Designing a helical minibinder for a pentapeptide repeat protein

The site on this pentapeptide repeat-containing protein from a Poribacteria bacterium poses a problem of mixed chemistry. Its loops place aromatic rings among small, polar and charged side chains, so a binder must cover greasy surface without stranding groups that prefer water.

Target: MEVNGYAIEPGSNLFAANLSSAELSNAPLRSAILRSASLQGATLEGATLCAADMRQAILTDASFEKAHLAGANMSSSFLYRANLTEADLRDVLLGEAELGEAVLRRADLRGADMRDAKLEGAVLTGATLEDARLEGAVYTDGTQFPIGFDPSQAGMVHA

Starting binder, a two-helix design of 64 residues: NIKLRRAKKMRKIADDETEEKLEEIEENDDDDEEEREKQLEKLVEMAKNYAKYAIELVKEALKE

Backbone model:
Amino acid sequence: MEVNGYAIEPGSNLFAANLSSAELSNAPLRSAILRSASLQGATLEGATLCAADMRQAILTDASFEKAHLAGANMSSSFLYRANLTEADLRDVLLGEAELGEAVLRRADLRGADMRDAKLEGAVLTGATLEDARLEGAVYTDGTQFPIGFDPSQAGMVHA
Amino acid sequence: NIKLRRAKKMRKIADDETEEKLEEIEENDDDDEEEREKQLEKLVEMAKNYAKYAIELVKEALKE
């Protein structure tokens, strides 16, 4: 698979790649290196991104609906308005990620490291947050949590 | 302003990555000019990615 001149395969080195608006549904990107890449507005529905290195990537407005992101490193990435509905995010690293207005409806975040993530206005209704680490993460009155979740007890900071 | 905070973060990441990559290019000063040029092109693409997004954020912040 090749998109915008880039090889799309497990382990691909896509550092700083310009994949803005790319059509990557079901793409095989397990363990790919996507550090500092732009995926702004890309479609990655159902893509396999397990253990991918996505640190500092620009993921604004991208769709990861039902994507497989278990164990991916998304630390310090920019996920403003990203769609992560029903994504598998088990054990994902999201430390310091910018998740403003991101949609994580019914996402599986078990064991995710979300310390210091910015969740202003994010939608986590129906998400599974068992064993997720949220200390220092920021929320607002607009942030929507699963029923019964208490952000204060999770160590989150109200902005 | 949240959008300005994000723009500042993009700028800092771009600065730090540029410095790190330039150091890597200097440390790999073997005579492979083609590989050095390829590494510099990737650094330019990284800078373009961050600049585009940061400019969009600043423009949105000014409309508030």

Every structure and effect described here comes from computation, not measurement. Each candidate mutates the binder and is compared with the baseline, the best design so far.

Candidate 1. R5Y with Y50W appears detrimental to predicted binding. The mutations put an aromatic ring on helix 1 and enlarge one on helix 2. Neither this candidate nor the starting design docks reliably, so contacts cannot explain the decline.

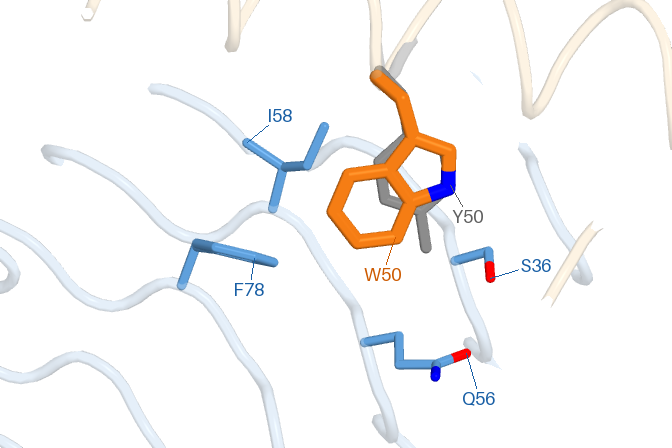
Y50W near target Ser36, Gln56, Ile58 and Phe78, with the old side chain gray, the new one orange and target residues blue. Only one of the repeated predictions is pictured each time, with dashes for its possible hydrogen bonds; the description keeps to bonds found in a majority of the models.

Candidate 2. Per the model, M46T with N49L probably impairs recognition of the target. Helix 2 trades a flexible methionine for a short, branched threonine, and a hydrogen-bonding amide for a hydrocarbon. With the binder's placement uncertain, the cause remains open.

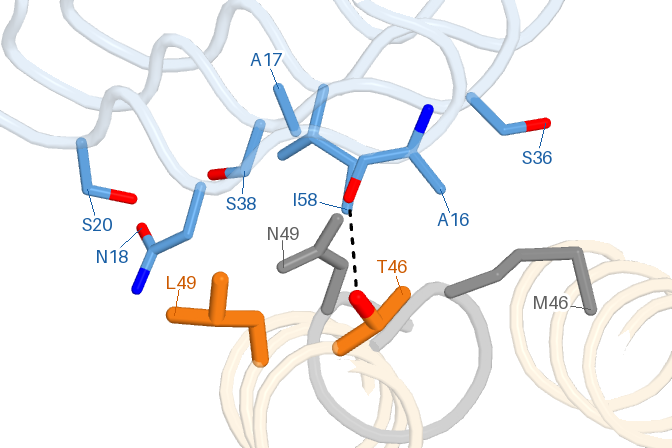
N49L and M46T near target Ala16, Asn18, Ser36 and Ser38.

Candidate 3. The R6K, K21S variant is expected to keep the baseline's affinity. On helix 1, position 6 stays positive while position 21 loses its charge. No dependable binding geometry emerges.

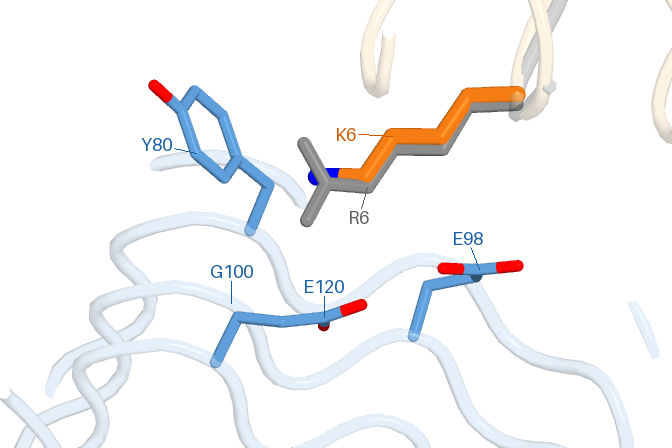
R6K near target Tyr80, Glu98 and Glu120.

Candidate 4. R5H with Y50T is judged worse than the baseline in predicted binding, again without a settled pose. Both candidates that replace binder Arg5 and Tyr50 decline, but neither separates the two positions.

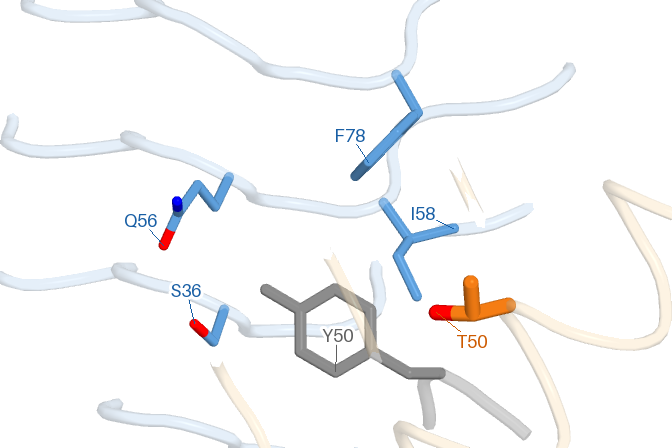
Y50T near target Ser36, Gln56, Ile58 and Phe78.

Candidate 5. I2H with E56N appears inconsequential for modelled binding. The start of helix 1 becomes more polar and helix 2 loses an acid, but there is still no trustworthy interface to interpret.

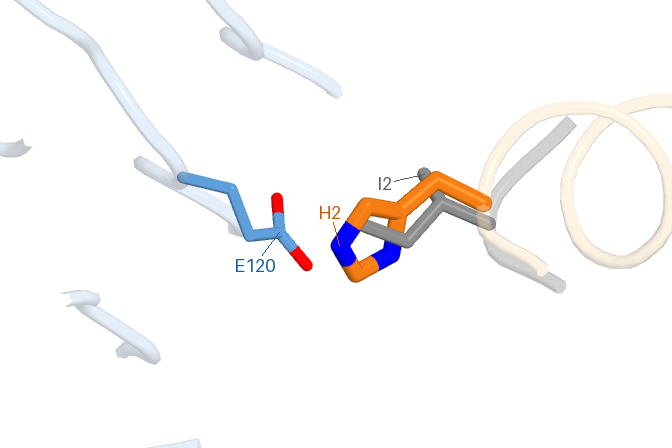
I2H near target Glu120.

Candidate 6. In the model, K21F with E60R probably leaves recognition unchanged. Adding a ring to helix 1 and reversing a charge on helix 2 leaves the docking unresolved, so the starting design remains the baseline.

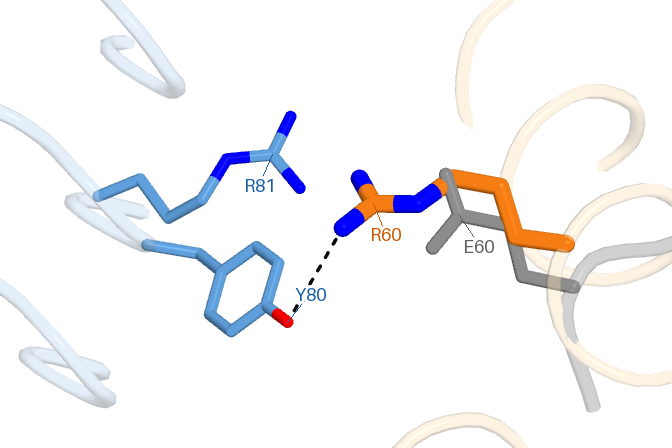
E60R near target Tyr80 and Arg81.

Candidate 7. The E17N, E45Q variant is predicted to gain affinity, and a defined pose appears. On helix 1, Asn17 hydrogen-bonds to target Gln56, while on helix 2, Gln45 grazes target Ala16 and Asn18. Neutral amides plausibly suit these uncharged neighbors because they cost less to pull out of water than acids do. Both mutations enter the baseline.

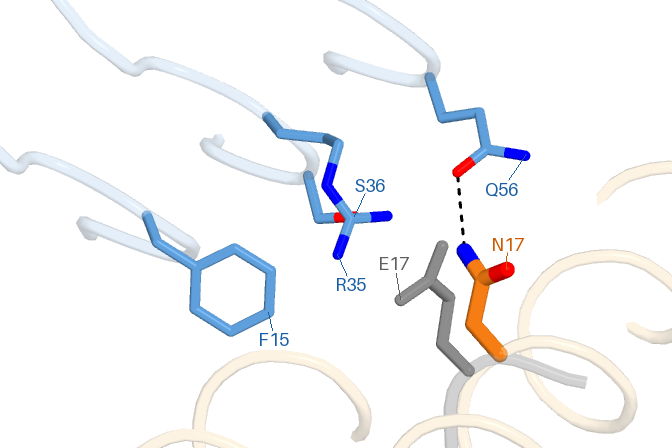
E17N near target Phe15, Arg35, Ser36 and Gln56.

Candidate 8. R6L with E56K is judged far better in predicted binding. Binder Arg6 lies against target Tyr80 and forms a salt bridge with Glu98; Leu6 gives up the bridge but touches both residues and Phe78 too. Lys56 only brushes target Gln40, to which Glu56 hydrogen-bonds. Binder Ile2 gains contact with target Tyr80, although Lys3 approaches the similarly charged target Arg81 and Tyr53 leaves target Phe78. Nonpolar cover for the two rings is a likely benefit, though neither mutation is tested alone. Both are kept.

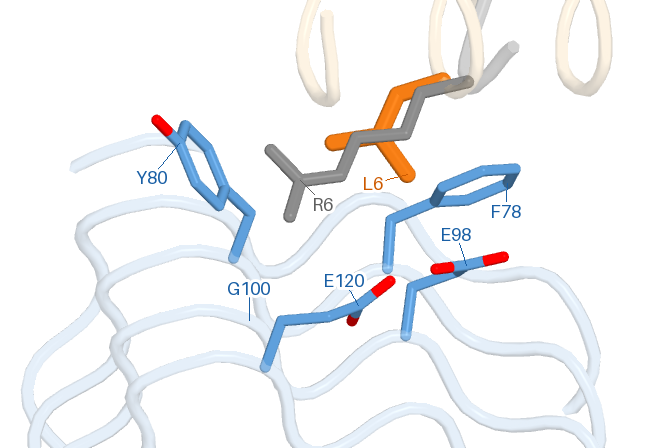
R6L near target Phe78, Tyr80 and Glu98.

Candidate 9. M10A with K21M appears beneficial to predicted binding. On helix 1, Ala10 keeps methionine's contact with target Phe78, and Met21 reaches target Phe15, where lysine has no lasting partner. Binder Tyr50 and Tyr53 now also meet Phe78, while Met46 leaves target Ser36. The smaller alanine may make room for the tyrosines, and Met21 may help by covering another ring. This becomes the baseline.

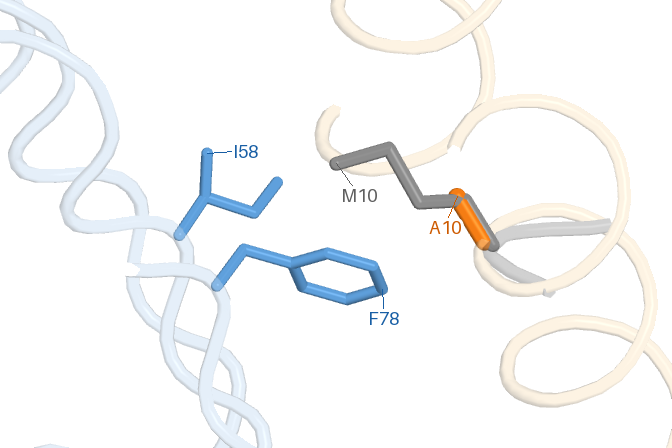
M10A near target Ile58 and Phe78.

Candidate 10. According to the model, R5L with K56Q probably leaves recognition intact. Leu5 abandons arginine's salt bridges to target Glu98 and Glu120, while Gln56 on the binder hydrogen-bonds to target Gln40. Either these polar links matter little or the changes offset each other. The baseline stays.

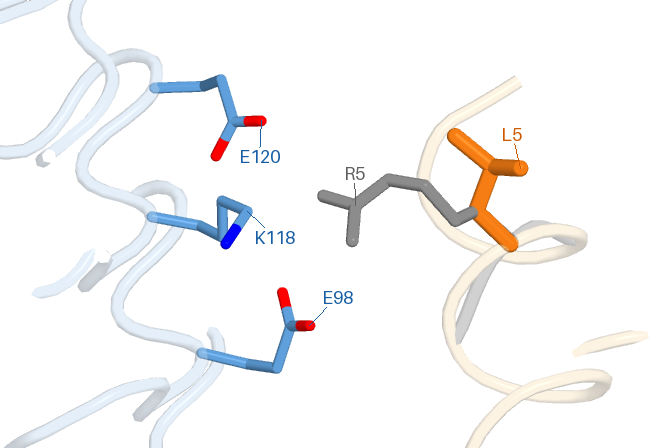
R5L near target Glu98, Lys118 and Glu120.

Candidate 11. The I2W, I13H variant is expected to lose affinity. Trp2 retains isoleucine's contact with target Tyr80 and extends to Gly100, Glu101 and Glu120. His13 still meets target Gln56 and Phe78 and adds a hydrogen bond to the Ser76 backbone. Binder Arg5 and Asn17 also pick up target Lys118 and Arg35, respectively. Added contacts do not explain a decline; burying polar histidine against Phe78, or shielding target acids with tryptophan, may be costly. The pair is dropped.

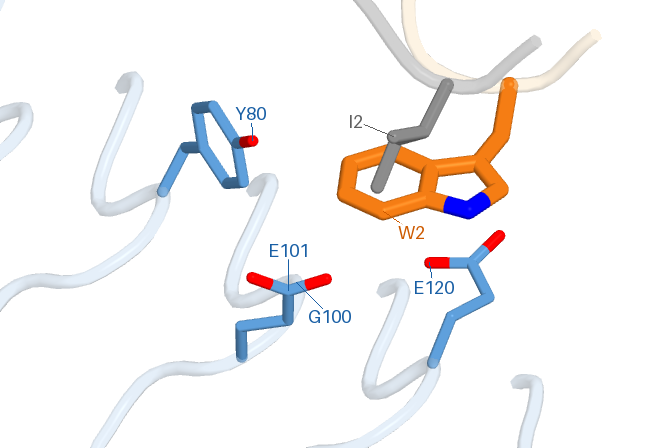
I2W near target Tyr80, Gly100, Glu101 and Glu120.

Candidate 12. E26V with K56S is judged equivalent to the baseline in modelled binding. Binder position 26 has no stable target contact with either side chain. Ser56 hydrogen-bonds to target Gln40, while binder Glu60 comes near another acid, target Asp61. Once more, restoring the Gln40 bond brings no net gain, and neither mutation is retained.

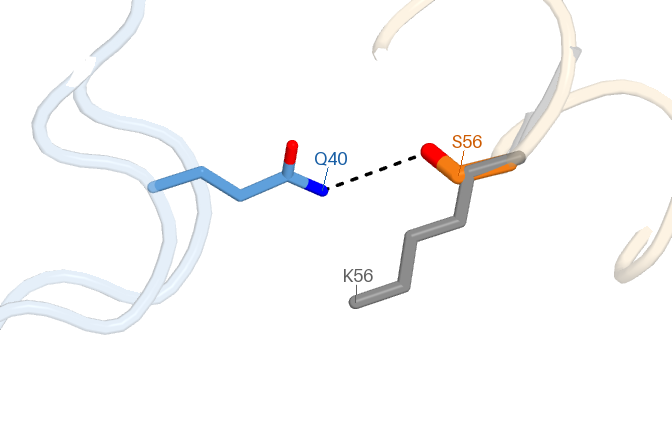
K56S near target Gln40.

Candidate 13. L6M with K52F appears neutral for predicted binding. Met6 preserves leucine's contacts with target Phe78, Tyr80 and Glu98, suggesting that another flexible nonpolar chain serves here. Phe52 finds no partner, losing lysine's faint contact with target Asn18. Helix 1 gains contacts with target Ser76, Lys118 and Glu120, while binder Leu57 leaves Tyr80. The baseline holds.

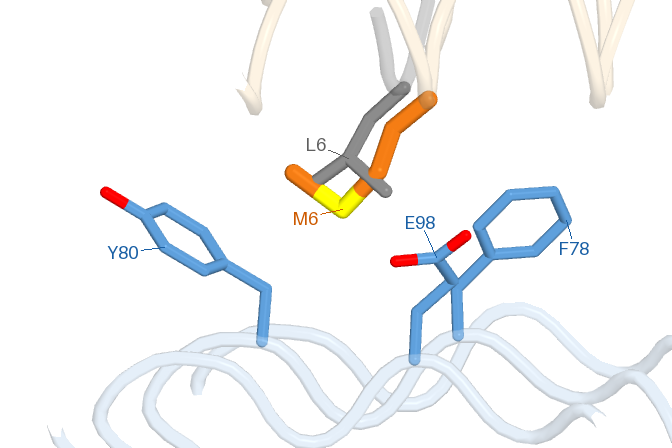
L6M near target Phe78, Tyr80 and Glu98.

Candidate 14. Per the model, L6I with Y53L probably preserves recognition. Ile6 meets the same target residues as leucine. On helix 2, Leu53 keeps tyrosine's contacts with target Ile58, Thr60 and Phe78 but loses Gln40 and the hydrogen bond to Thr60. Binder Lys56 settles against Gln40, near positive target Arg81, and Ile2 reaches target Glu120. Nonpolar bulk at position 53 seems to matter more than the hydroxyl. The baseline is unchanged.

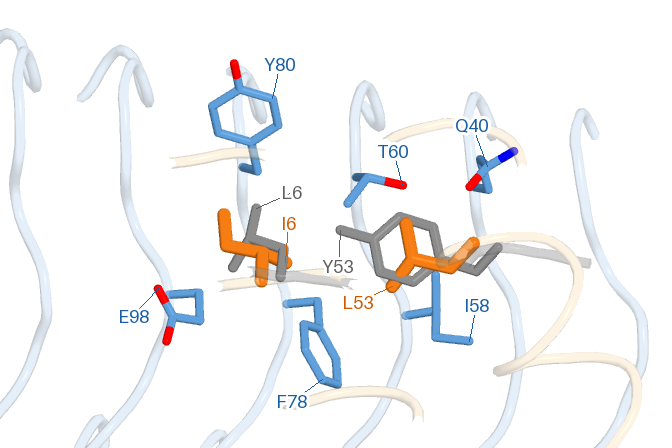
Y53L and L6I near target Ile58, Thr60, Phe78 and Tyr80.

Candidate 15. The L6F, A10M variant is predicted to lose a great deal of affinity. Phe6 touches target Tyr80 and Glu98 but no longer Phe78, while Met10 contacts Phe78 and adds Ile58. Binder Tyr50 and Tyr53 both lose Phe78, and Leu57 loses target Tyr80. The tyrosines' retreat reverses their gain in candidate 9, suggesting that Met10 crowds out helix 2, though the rigid Phe6 may share the blame. Both mutations are discarded.

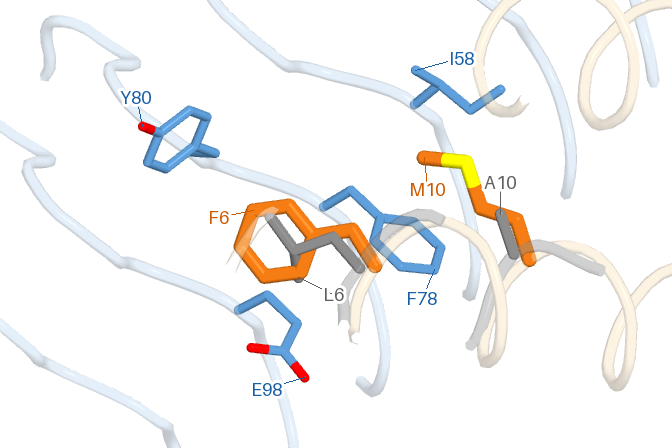
L6F and A10M near target Ile58, Phe78, Tyr80 and Glu98.

Candidate 16. R5Q with E60D is judged level with the baseline in computed binding. Gln5 loses the salt bridges to target Glu98 and Glu120, the shorter Asp60 loses the one to target Arg81, and binder Leu57 leaves target Tyr80. These bridges seem dispensable, perhaps because water competes well for the charges. The baseline stays.

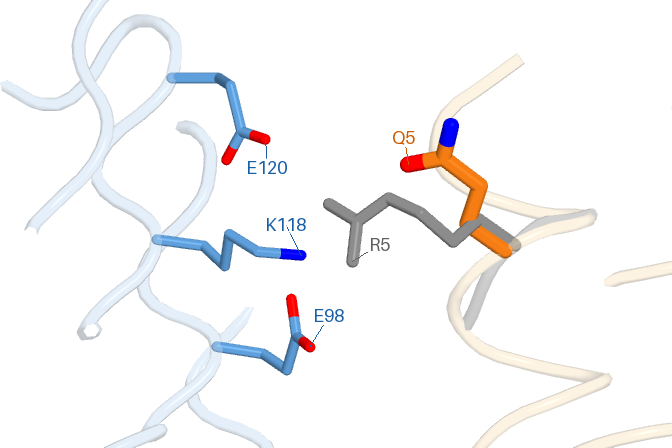
R5Q near target Glu98, Lys118 and Glu120.

The best design overall is candidate 9, carrying R6L, M10A, E17N, K21M, E45Q and E56K. Its modelled interface is confident, and its predicted binding is far better than the start's.

Final binder: NIKLRLAKKARKIADDNTEEMLEEIEENDDDDEEEREKQLEKLVQMAKNYAKYAIKLVKEALKE

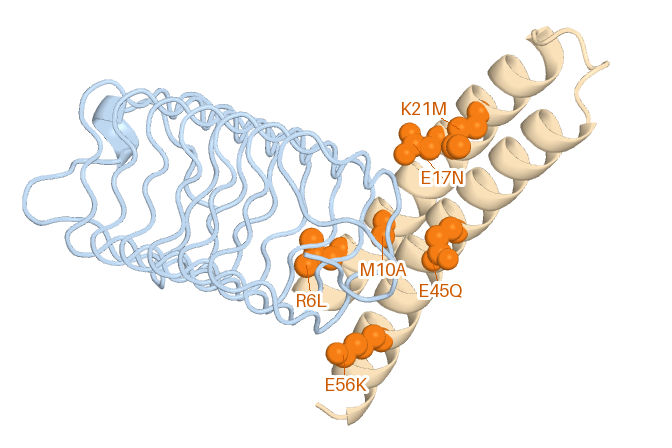
The final complex, with the target pale blue, the binder pale orange and side chains that differ from the start as orange spheres.

The predictions favor a snug nonpolar cover for target Phe78 and Tyr80, with the caution that every mutation comes paired. Binder position 6 suits leucine, isoleucine or methionine, and position 10 a small residue such as alanine. Ile13, Tyr50 and tyrosine or leucine at 53 complete the binder's hold on Phe78, while its Ile2 and Leu57 flank Tyr80 and its Met21 covers target Phe15.

Along the uncharged polar stretch, the models prefer neutral amides at binder positions 17 and 45. Binder Asn49 and Tyr50 also look worth keeping: in the final model, Asn49 hydrogen-bonds to the backbone of target Ala16 and Ser36, and Tyr50 to Ser36 and the Gln56 backbone, and every candidate replacing either fares worse. Binder positions 5, 26, 52, 56 and 60 seem tolerant. The predictions argue against extra bulk at 6 and 10 together, against tryptophan at 2 with histidine at 13, and against pursuing salt bridges or extra contacts at the expense of fit around the target's rings.